User: The target is a Moraxellaceae dTTP/UTP pyrophosphatase: MIHNLTNHVVLASRSPRRRELLEQIGVVHGSVAAEINETRAPDESAVAYIERMVGQKAQAAFAVLQSMPAGVTLDGVDKLVITADTIGVLATGQVLQKPTDFADACAMWQAMSGNTHQVWTAVQVTRVGASNANAAMQIRYQQHAIVKTDVEFITLNHDDMAAYWATGEPQDKAGGYAIQGIGAAWVRAINGSYTNVVGLPLVETLALLRAADGLITR

The starting design is a 64-residue minibinder: MTELEKKVLKLTEEEYKEIGGEGGDKMSFYNAMAEVTHENPDIKEEVTKEVVDKVVAKFLEENQ

Predicted structure:
């Protein structure tokens, strides 16, 4: 409602949080699969990693959309594909991954305890379409942004760490916590984009969508 | 509906739910169908416009 986009927005993410964020601001969108190997390469910088992730996710989504049966397009308009990748980064530069066990989670949490870490998201918008019903789909435009946000934790104690682990919430989360869950109780302050910490920086995402949507195609 | 059309509908509805499709969201249903043909190349050539139209029509009827 707030955002009158002419092309169709497609979210290439299985994250319920990203879907919910777009819905909250009235961005009507569809979904598409974009599964890739997310293994970080040896010695790959955190910035290079998340840039590669959003690019490879966009290519995976494009491959799926190219498999669309012939002549199938909704209303003959292009698709604005959103891909994103979110990581935590300690002040040391260490990329935060999913904890392997409770001891690993405690090591991460201890490093964050009473300190500030960052949440980084790369978000890319890729405009795809075909010039006519018989033309192959092509990428007409793509741009990305990297958004970094400071997150300050309170000082943590081991009993609270054990209790949090027992909930099951941290076990599938990079950095071992979720700000939209029980882990919110550990977040003292945020400096930057709250929606970035949730999983999709909406200010930057909307700017990318509008730029891609306004492009005159030939 | 043919056996192919029933298979495509079933697989597409499964993928549609997995990607978070709700109600009669035609765009997500088309995207789910694209994933089904991407993952099942053995049926890709058989999923013609006629098959797509029939499967989509059935999906929309089920969500009215």
């Amino acid at each position: 409602m707030i955002h009158n986009l002419t092309n169709h927005v497609v979210l290439a993410s299985r994250s319920p949080r990203r879907r919910e964020l777009l819905e909250q601001i009235g961005v009507v969108h569809g979904s598409v699969a974009a599964e890739i190997n997310e293994t970080r390469a040896p010695d790959e910088s955190a910035v290079a990693y998340i840039e590669r992730m959003v690019g490879q996710k966009a290519q995976a989504a494009f491959a799926v959309l190219q498999s669309m049966p012939a002549g199938v397009t909704l209303d003959g308009v292009d698709k604005l594909v959103i891909t994103a990748d979110t990581i935590g980064v300690l002040a040391t530069g260490q990329v935060l991954q999913k904890p392997t066990d409770f001891a690993d989670a405690c090591a991460m949490w201890q490093a964050m305890s009473g300190n500030t870490h960052q949440v980084w998201t790369a978000v890319q918008v890729t405009r795809v379409g075909a010039s006519n019903a018989n033309a192959a789909m092509q990428i007409r435009y793509q741009q990305h942004a990297i958004v970094k946000t400071d997150v300050e934790f309170i000082t943590l104690n081991h009993d609270d760490m054990a209790a949090y682990w027992a909930t099951g919430e941290p076990q599938d989360k990079a950095g071992g916590y979720a700000i939209q869950g029980i882990g919110a109780a550990w977040v003292r302050a945020i400096n930057g984009s709250y929606t970035n910490v949730v999983g999709l920086p909406l200010v930057e995402t909307l700017a990318l969508l509008r730029a891609a949507d306004g492009l005159i195609t030939r | 509906m043919t056996e192919l059309e029933k298979k495509v509908l079933k697989l597409t509805e499964e993928e549609y739910k997995e990607i978070g499709g709700e109600g009669g969201d035609k765009m997500s249903f088309y995207n789910a169908m694209a994933e089904v043909t991407h993952e099942n190349p053995d049926i890709k050539e058989e999923v013609t416009k006629e098959v797509v139209d029939k499967v989509v029509a059935k999906f929309l009827e089920e969500n009215q």

Where do they meet?

Reply: The binder's second helix lies against a target strand, Gly30 to Val32, and a target helix and loop running from Ala63 to Leu74. Its first helix also reaches the strand. All structures and binding effects here are computed, not measured.

User: Does the mutant with Ile19Leu, Ser28Gln and Asn31Leu bind less well than the start?

Reply: No, it is predicted to bind far better, and becomes the current lead. In the first helix, Leu19 loses a backbone hydrogen bond to target Ser31 but spreads across target Ser31, Val32 and Ala33. In the second, Gln28 keeps a hydrogen bond to that serine's backbone, while Leu31 trades its own for added packing against target Val10 and Gly30. Greater nonpolar coverage may help, though the three replacements share the credit.

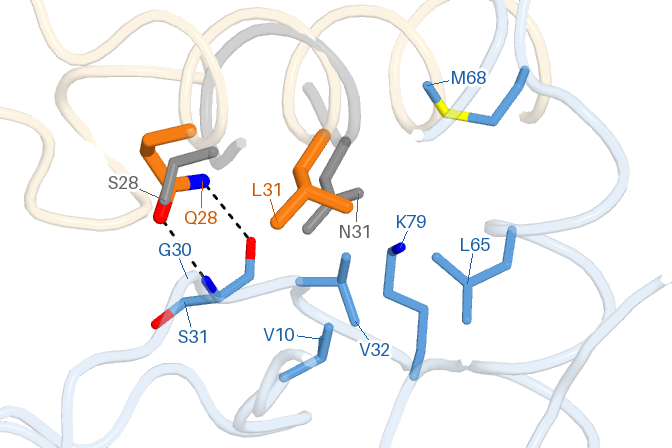
Asn31Leu and Ser28Gln near target Val10 and Gly30 to Val32, with old side chains gray, new ones orange and target residues blue. In every panel, a dashed line is a polar contact in that particular model; a bond that most other predictions lack is treated as absent in the text.

User: Is Tyr30Leu expected to enhance or reduce affinity?

Reply: It is expected to do neither, so Tyr30 stays. This second-helix position swaps contact with target Val72 for target Leu74, plausibly an even exchange of nonpolar partners.

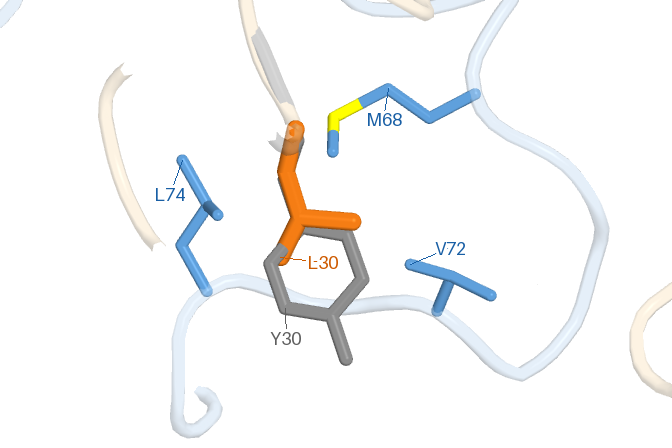
Tyr30Leu beside target Met68, Val72 and Leu74.

User: Is binding enhanced by Leu19Lys?

Reply: No, predicted binding is greatly diminished. Leucine covers target Ser31 to Ala33, whereas the mutant cannot be placed reliably. A charged side chain probably suits this largely nonpolar patch poorly.

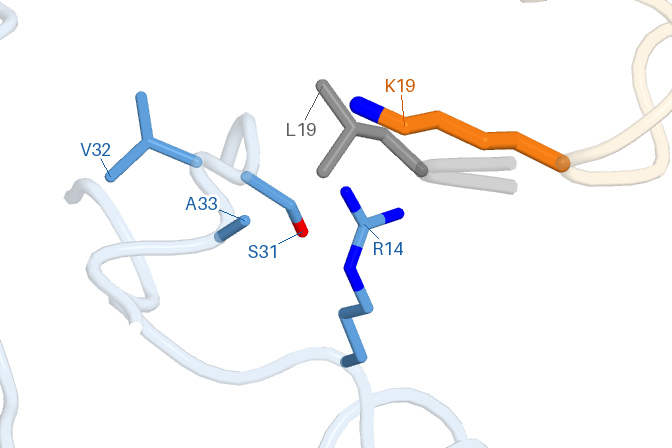
Leu19Lys overlaid on the current lead's pose, near target Arg14 and Ser31 to Ala33.

User: Do Glu18Asp, Leu31Val and Ala34Ser together impair binding?

Reply: Yes, modelled binding is severely impaired. In the current lead, Glu18 forms a salt bridge with target Arg14, Leu31 sits on the strands, and Ala34 meets target Val64 and Met68. Shorter reach and added polarity could weaken these contacts, but the mutant has no dependable pose and no single replacement can be blamed.

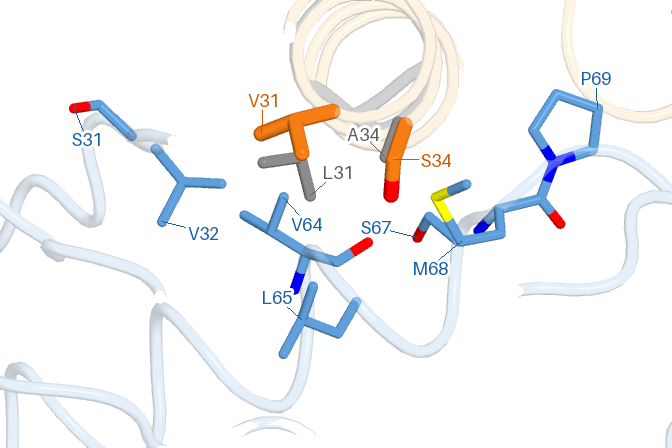
Leu31Val and Ala34Ser overlaid on the current lead's pose, near target Val32, Val64 and Met68.

User: State how Glu35Asp alters the interaction.

Reply: It leaves the predicted interaction about the same, and is not kept. The shorter second-helix side chain retains its hydrogen bond to the backbone of target Ala33 but no longer reaches target Val64. Binder His38 loses target Ser67, while binder Glu39 gains a salt bridge with target Arg14, perhaps compensating.

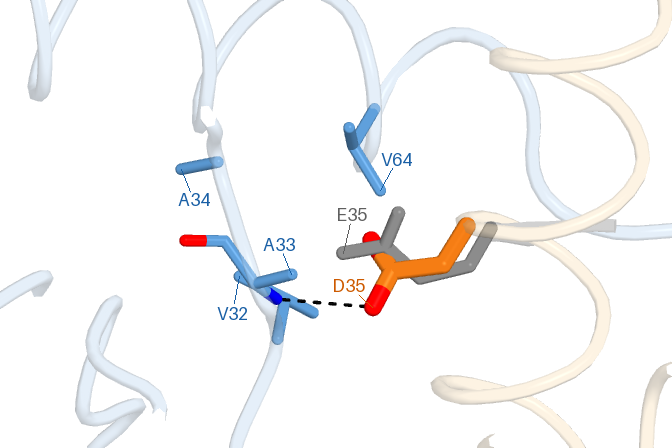
Glu35Asp beside target Val32, Ala33 and Val64.

User: Does the Gln28Asn mutant bind less well than the current lead?

Reply: Yes, far less well in the prediction. Both amides hydrogen-bond to the backbone of target Ser31, but packing shifts from that serine to target Gly30. Glutamine's extra carbon may allow better geometry, although so small a contact change hardly explains the size of the loss.

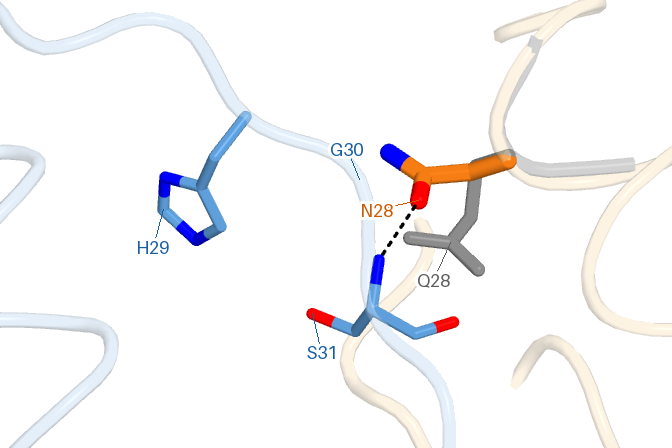
Gln28Asn beside target His29, Gly30 and Ser31.

User: Should Thr37Lys raise or lower affinity?

Reply: Neither is expected, and the current lead stands. On the second helix, lysine preserves threonine's hydrogen bond to the backbone of target Ser67 and adds packing there. Binder His38 and Lys44 lose their contacts with that serine, which may cancel any gain.

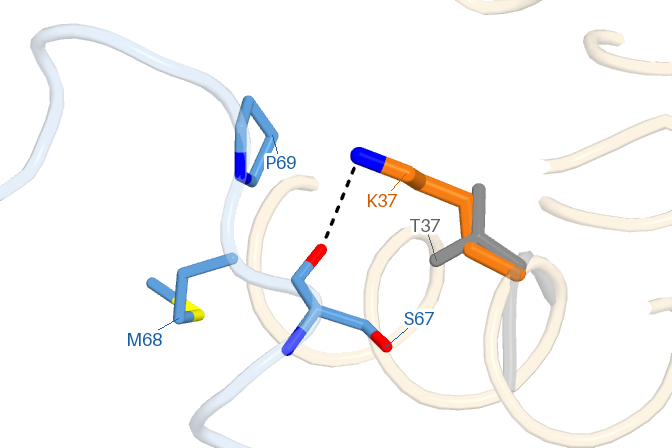
Thr37Lys beside target Ser67, Met68 and Pro69.

User: Is binding enhanced by Glu35Asn?

Reply: Yes, predicted binding is enhanced, and this mutant becomes the current lead. Both side chains touch target Val32, Ala33 and Val64 and hydrogen-bond to the alanine's backbone, so the contacts do not explain the gain. A neutral amide may be easier to bury there than either glutamate or aspartate.

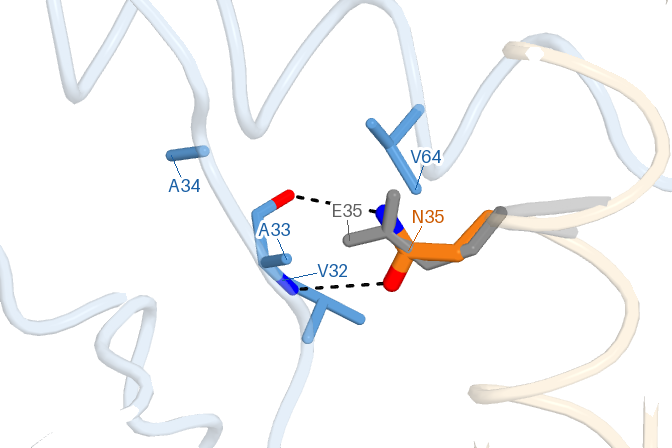
Glu35Asn beside target Val32, Ala33 and Val64.

User: Does combining Tyr30Glu, Leu31Asp and His38Phe impair binding?

Reply: No, computed binding is left intact, though the replacements are not adopted. Asp31 still lies against the strands and adds a hydrogen bond to target His8 and a salt bridge with target Lys79. These may offset Glu30 approaching the like-charged target Asp75, and Phe38 lacking histidine's hydrogen bond to target Ser67.

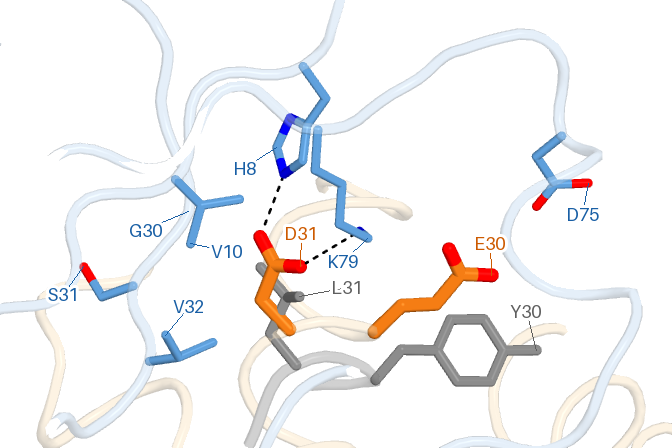
Leu31Asp and Tyr30Glu with target His8, Val32, Asp75 and Lys79.

User: How does Thr37Leu alter the interaction?

Reply: The predicted interaction is enhanced, making this the current lead. Leucine gives up the hydrogen bond to target Ser67's backbone and rests against that serine and target Met68. Reaching the nonpolar methionine, which neither threonine nor lysine does, is a likely reason. Binder Met27 and Tyr30 also gain contact with target Leu74.

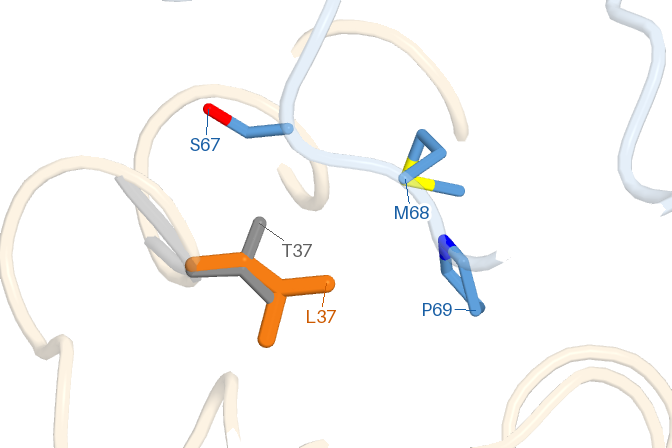
Thr37Leu beside target Ser67, Met68 and Pro69.

User: Does the mutant with Met27Gln, Leu31Val and Lys44Thr bind less well?

Reply: Yes, it is predicted to bind less well. Gln27 keeps methionine's contacts with target His8 and Leu74 and adds hydrogen bonds to target Leu74 and Lys79. However, Val31 loses target Gly30, Thr44 in the third helix only grazes target Ser67, and both salt bridges to target Arg14 disappear. The new bonds apparently cannot cover the combined losses.

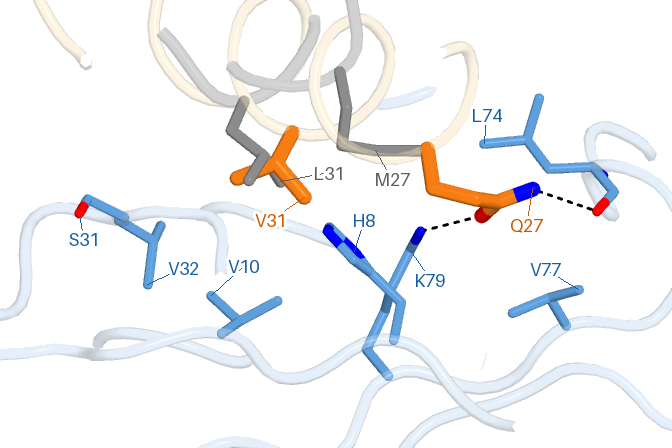
Leu31Val and Met27Gln with target His8, Val10, Leu74 and Lys79.

User: Are Glu15Tyr, Tyr30Gln and Leu37Tyr together expected to enhance or reduce affinity?

Reply: They are expected to reduce it sharply. Tyr15, in the first helix, cannot keep glutamate's salt bridge with target Arg14, and Gln30 only brushes the loop where tyrosine covers target Met68, Val72 and Leu74. Tyr37 retains leucine's partners and adds target Pro69. Lost loop packing may contribute, but the effects cannot be separated.

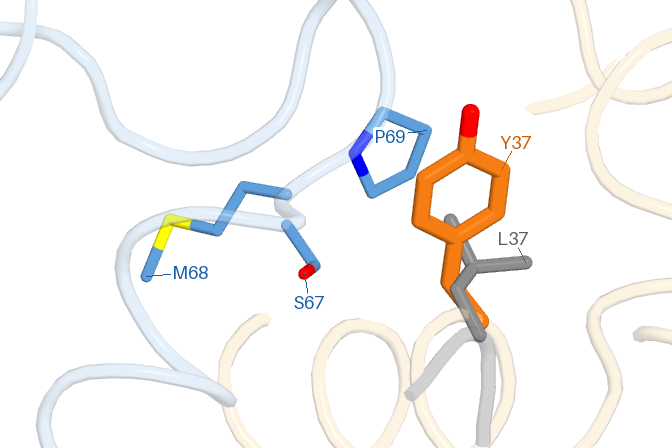
Leu37Tyr beside target Ser67, Met68 and Pro69.

User: Is binding enhanced by Met27Phe, Met33Leu and Leu37Phe together?

Reply: No, modelled binding is essentially unaltered, so the current lead stays. Phe27 loses target Asp75 but adds target Val10, His29, Gly30 and Lys79. Leu33 keeps methionine's contact with target Met68, and Phe37 extends to target Pro69. There seems to be room for rings, without a net benefit.

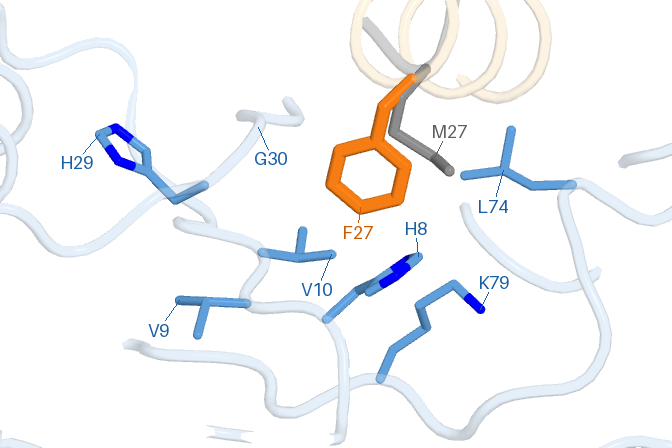
Met27Phe among target His8, Val10, His29, Leu74 and Lys79.

User: Do Met33Asp, Ala34Leu and Lys44Ser impair binding?

Reply: Yes, predicted binding is impaired. Asp33 lets go of target Met68, and Ser44 of target Ser67. The bulkier Leu34 adds target Leu65, but binder Leu37 and Val52 also lose the methionine. Poorer packing around that residue may underlie the combined effect.

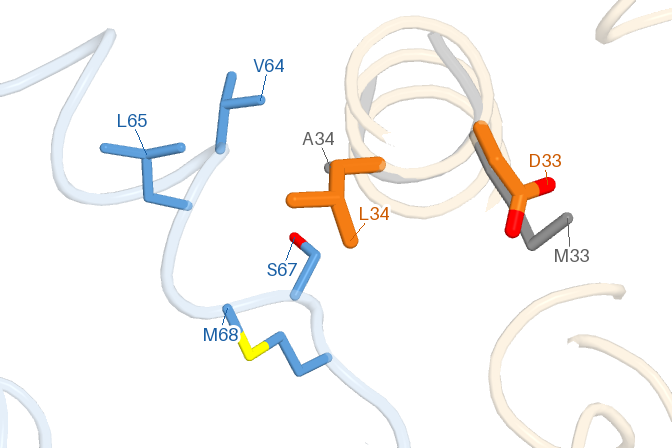
Ala34Leu and Met33Asp near target Val64, Leu65, Ser67 and Met68.

User: State how Leu31Val alone alters the interaction.

Reply: The computed interaction is diminished. Valine keeps target Val10 and Val32 but misses target Gly30, which both leucine and aspartate reach. Binder Glu15 and Glu18 also lose their salt bridges with target Arg14. A shorter side chain that branches next to the backbone may seat the helices differently.

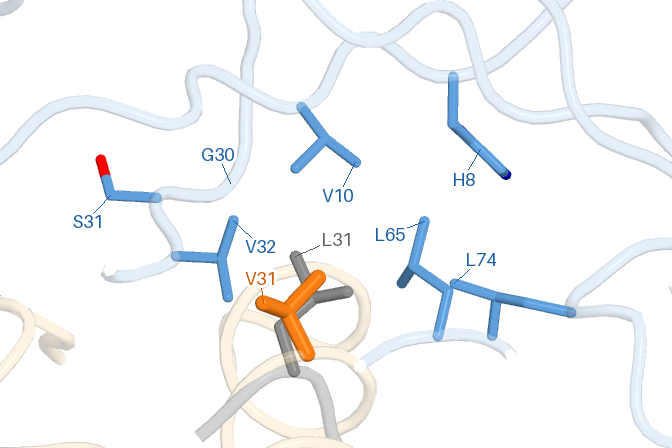
Leu31Val near target Val10, Gly30 and Val32.

User: Does the Glu15Met mutant bind less well than the current lead?

Reply: No, it is predicted to bind about as well, and Glu15 stays. Methionine loses the salt bridge with target Arg14 and finds no lasting partner. That bridge seems dispensable, perhaps because binder Glu18 pairs with the same arginine.

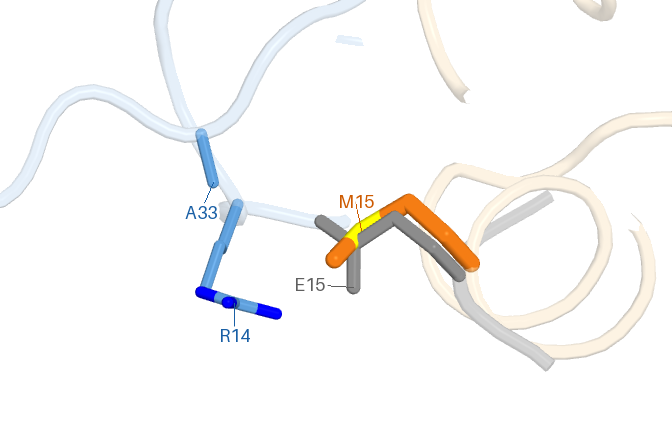
Glu15Met near target Arg14 and Ala33.

User: Which design ranks best overall?

Reply: The one carrying Ile19Leu, Ser28Gln, Asn31Leu, Glu35Asn and Thr37Leu. Its interface is modelled with confidence, and it is predicted to bind far better than the start: MTELEKKVLKLTEEEYKELGGEGGDKMQFYLAMANVLHENPDIKEEVTKEVVDKVVAKFLEENQ

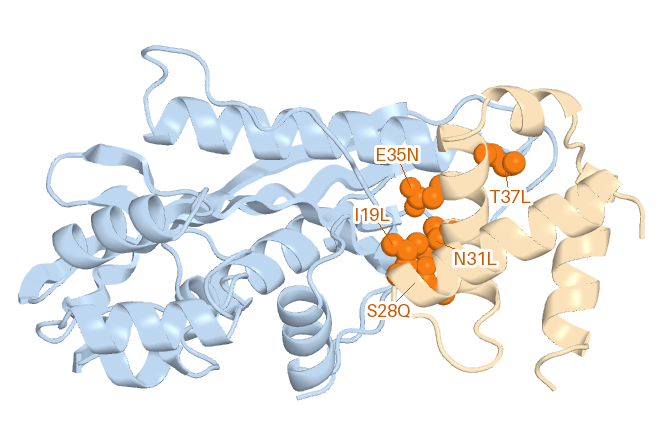
The whole final complex, target pale blue and binder pale orange, with side chains that differ from the start as orange spheres.

User: What does this target want from a binder?

Reply: The predictions favor nonpolar packing combined with neutral amides that bond to the target's backbone. Around target Gly30 to Ala33, that means leucine at binder positions 19 and 31, glutamine at 28 and asparagine at 35. Around target Met68 and its loop, they favor leucine at binder position 37, supported by Tyr30, Met33 and Ala34. Binder position 30 also accepts leucine, and 15 accepts methionine, while aspartate at 31 is tolerated in one combination where it finds polar partners.

They disfavor lysine at binder position 19 and shortening to asparagine at 28 or valine at 31. Stripping nonpolar contacts from target Met68 also looks costly, though that evidence comes only from combined replacements.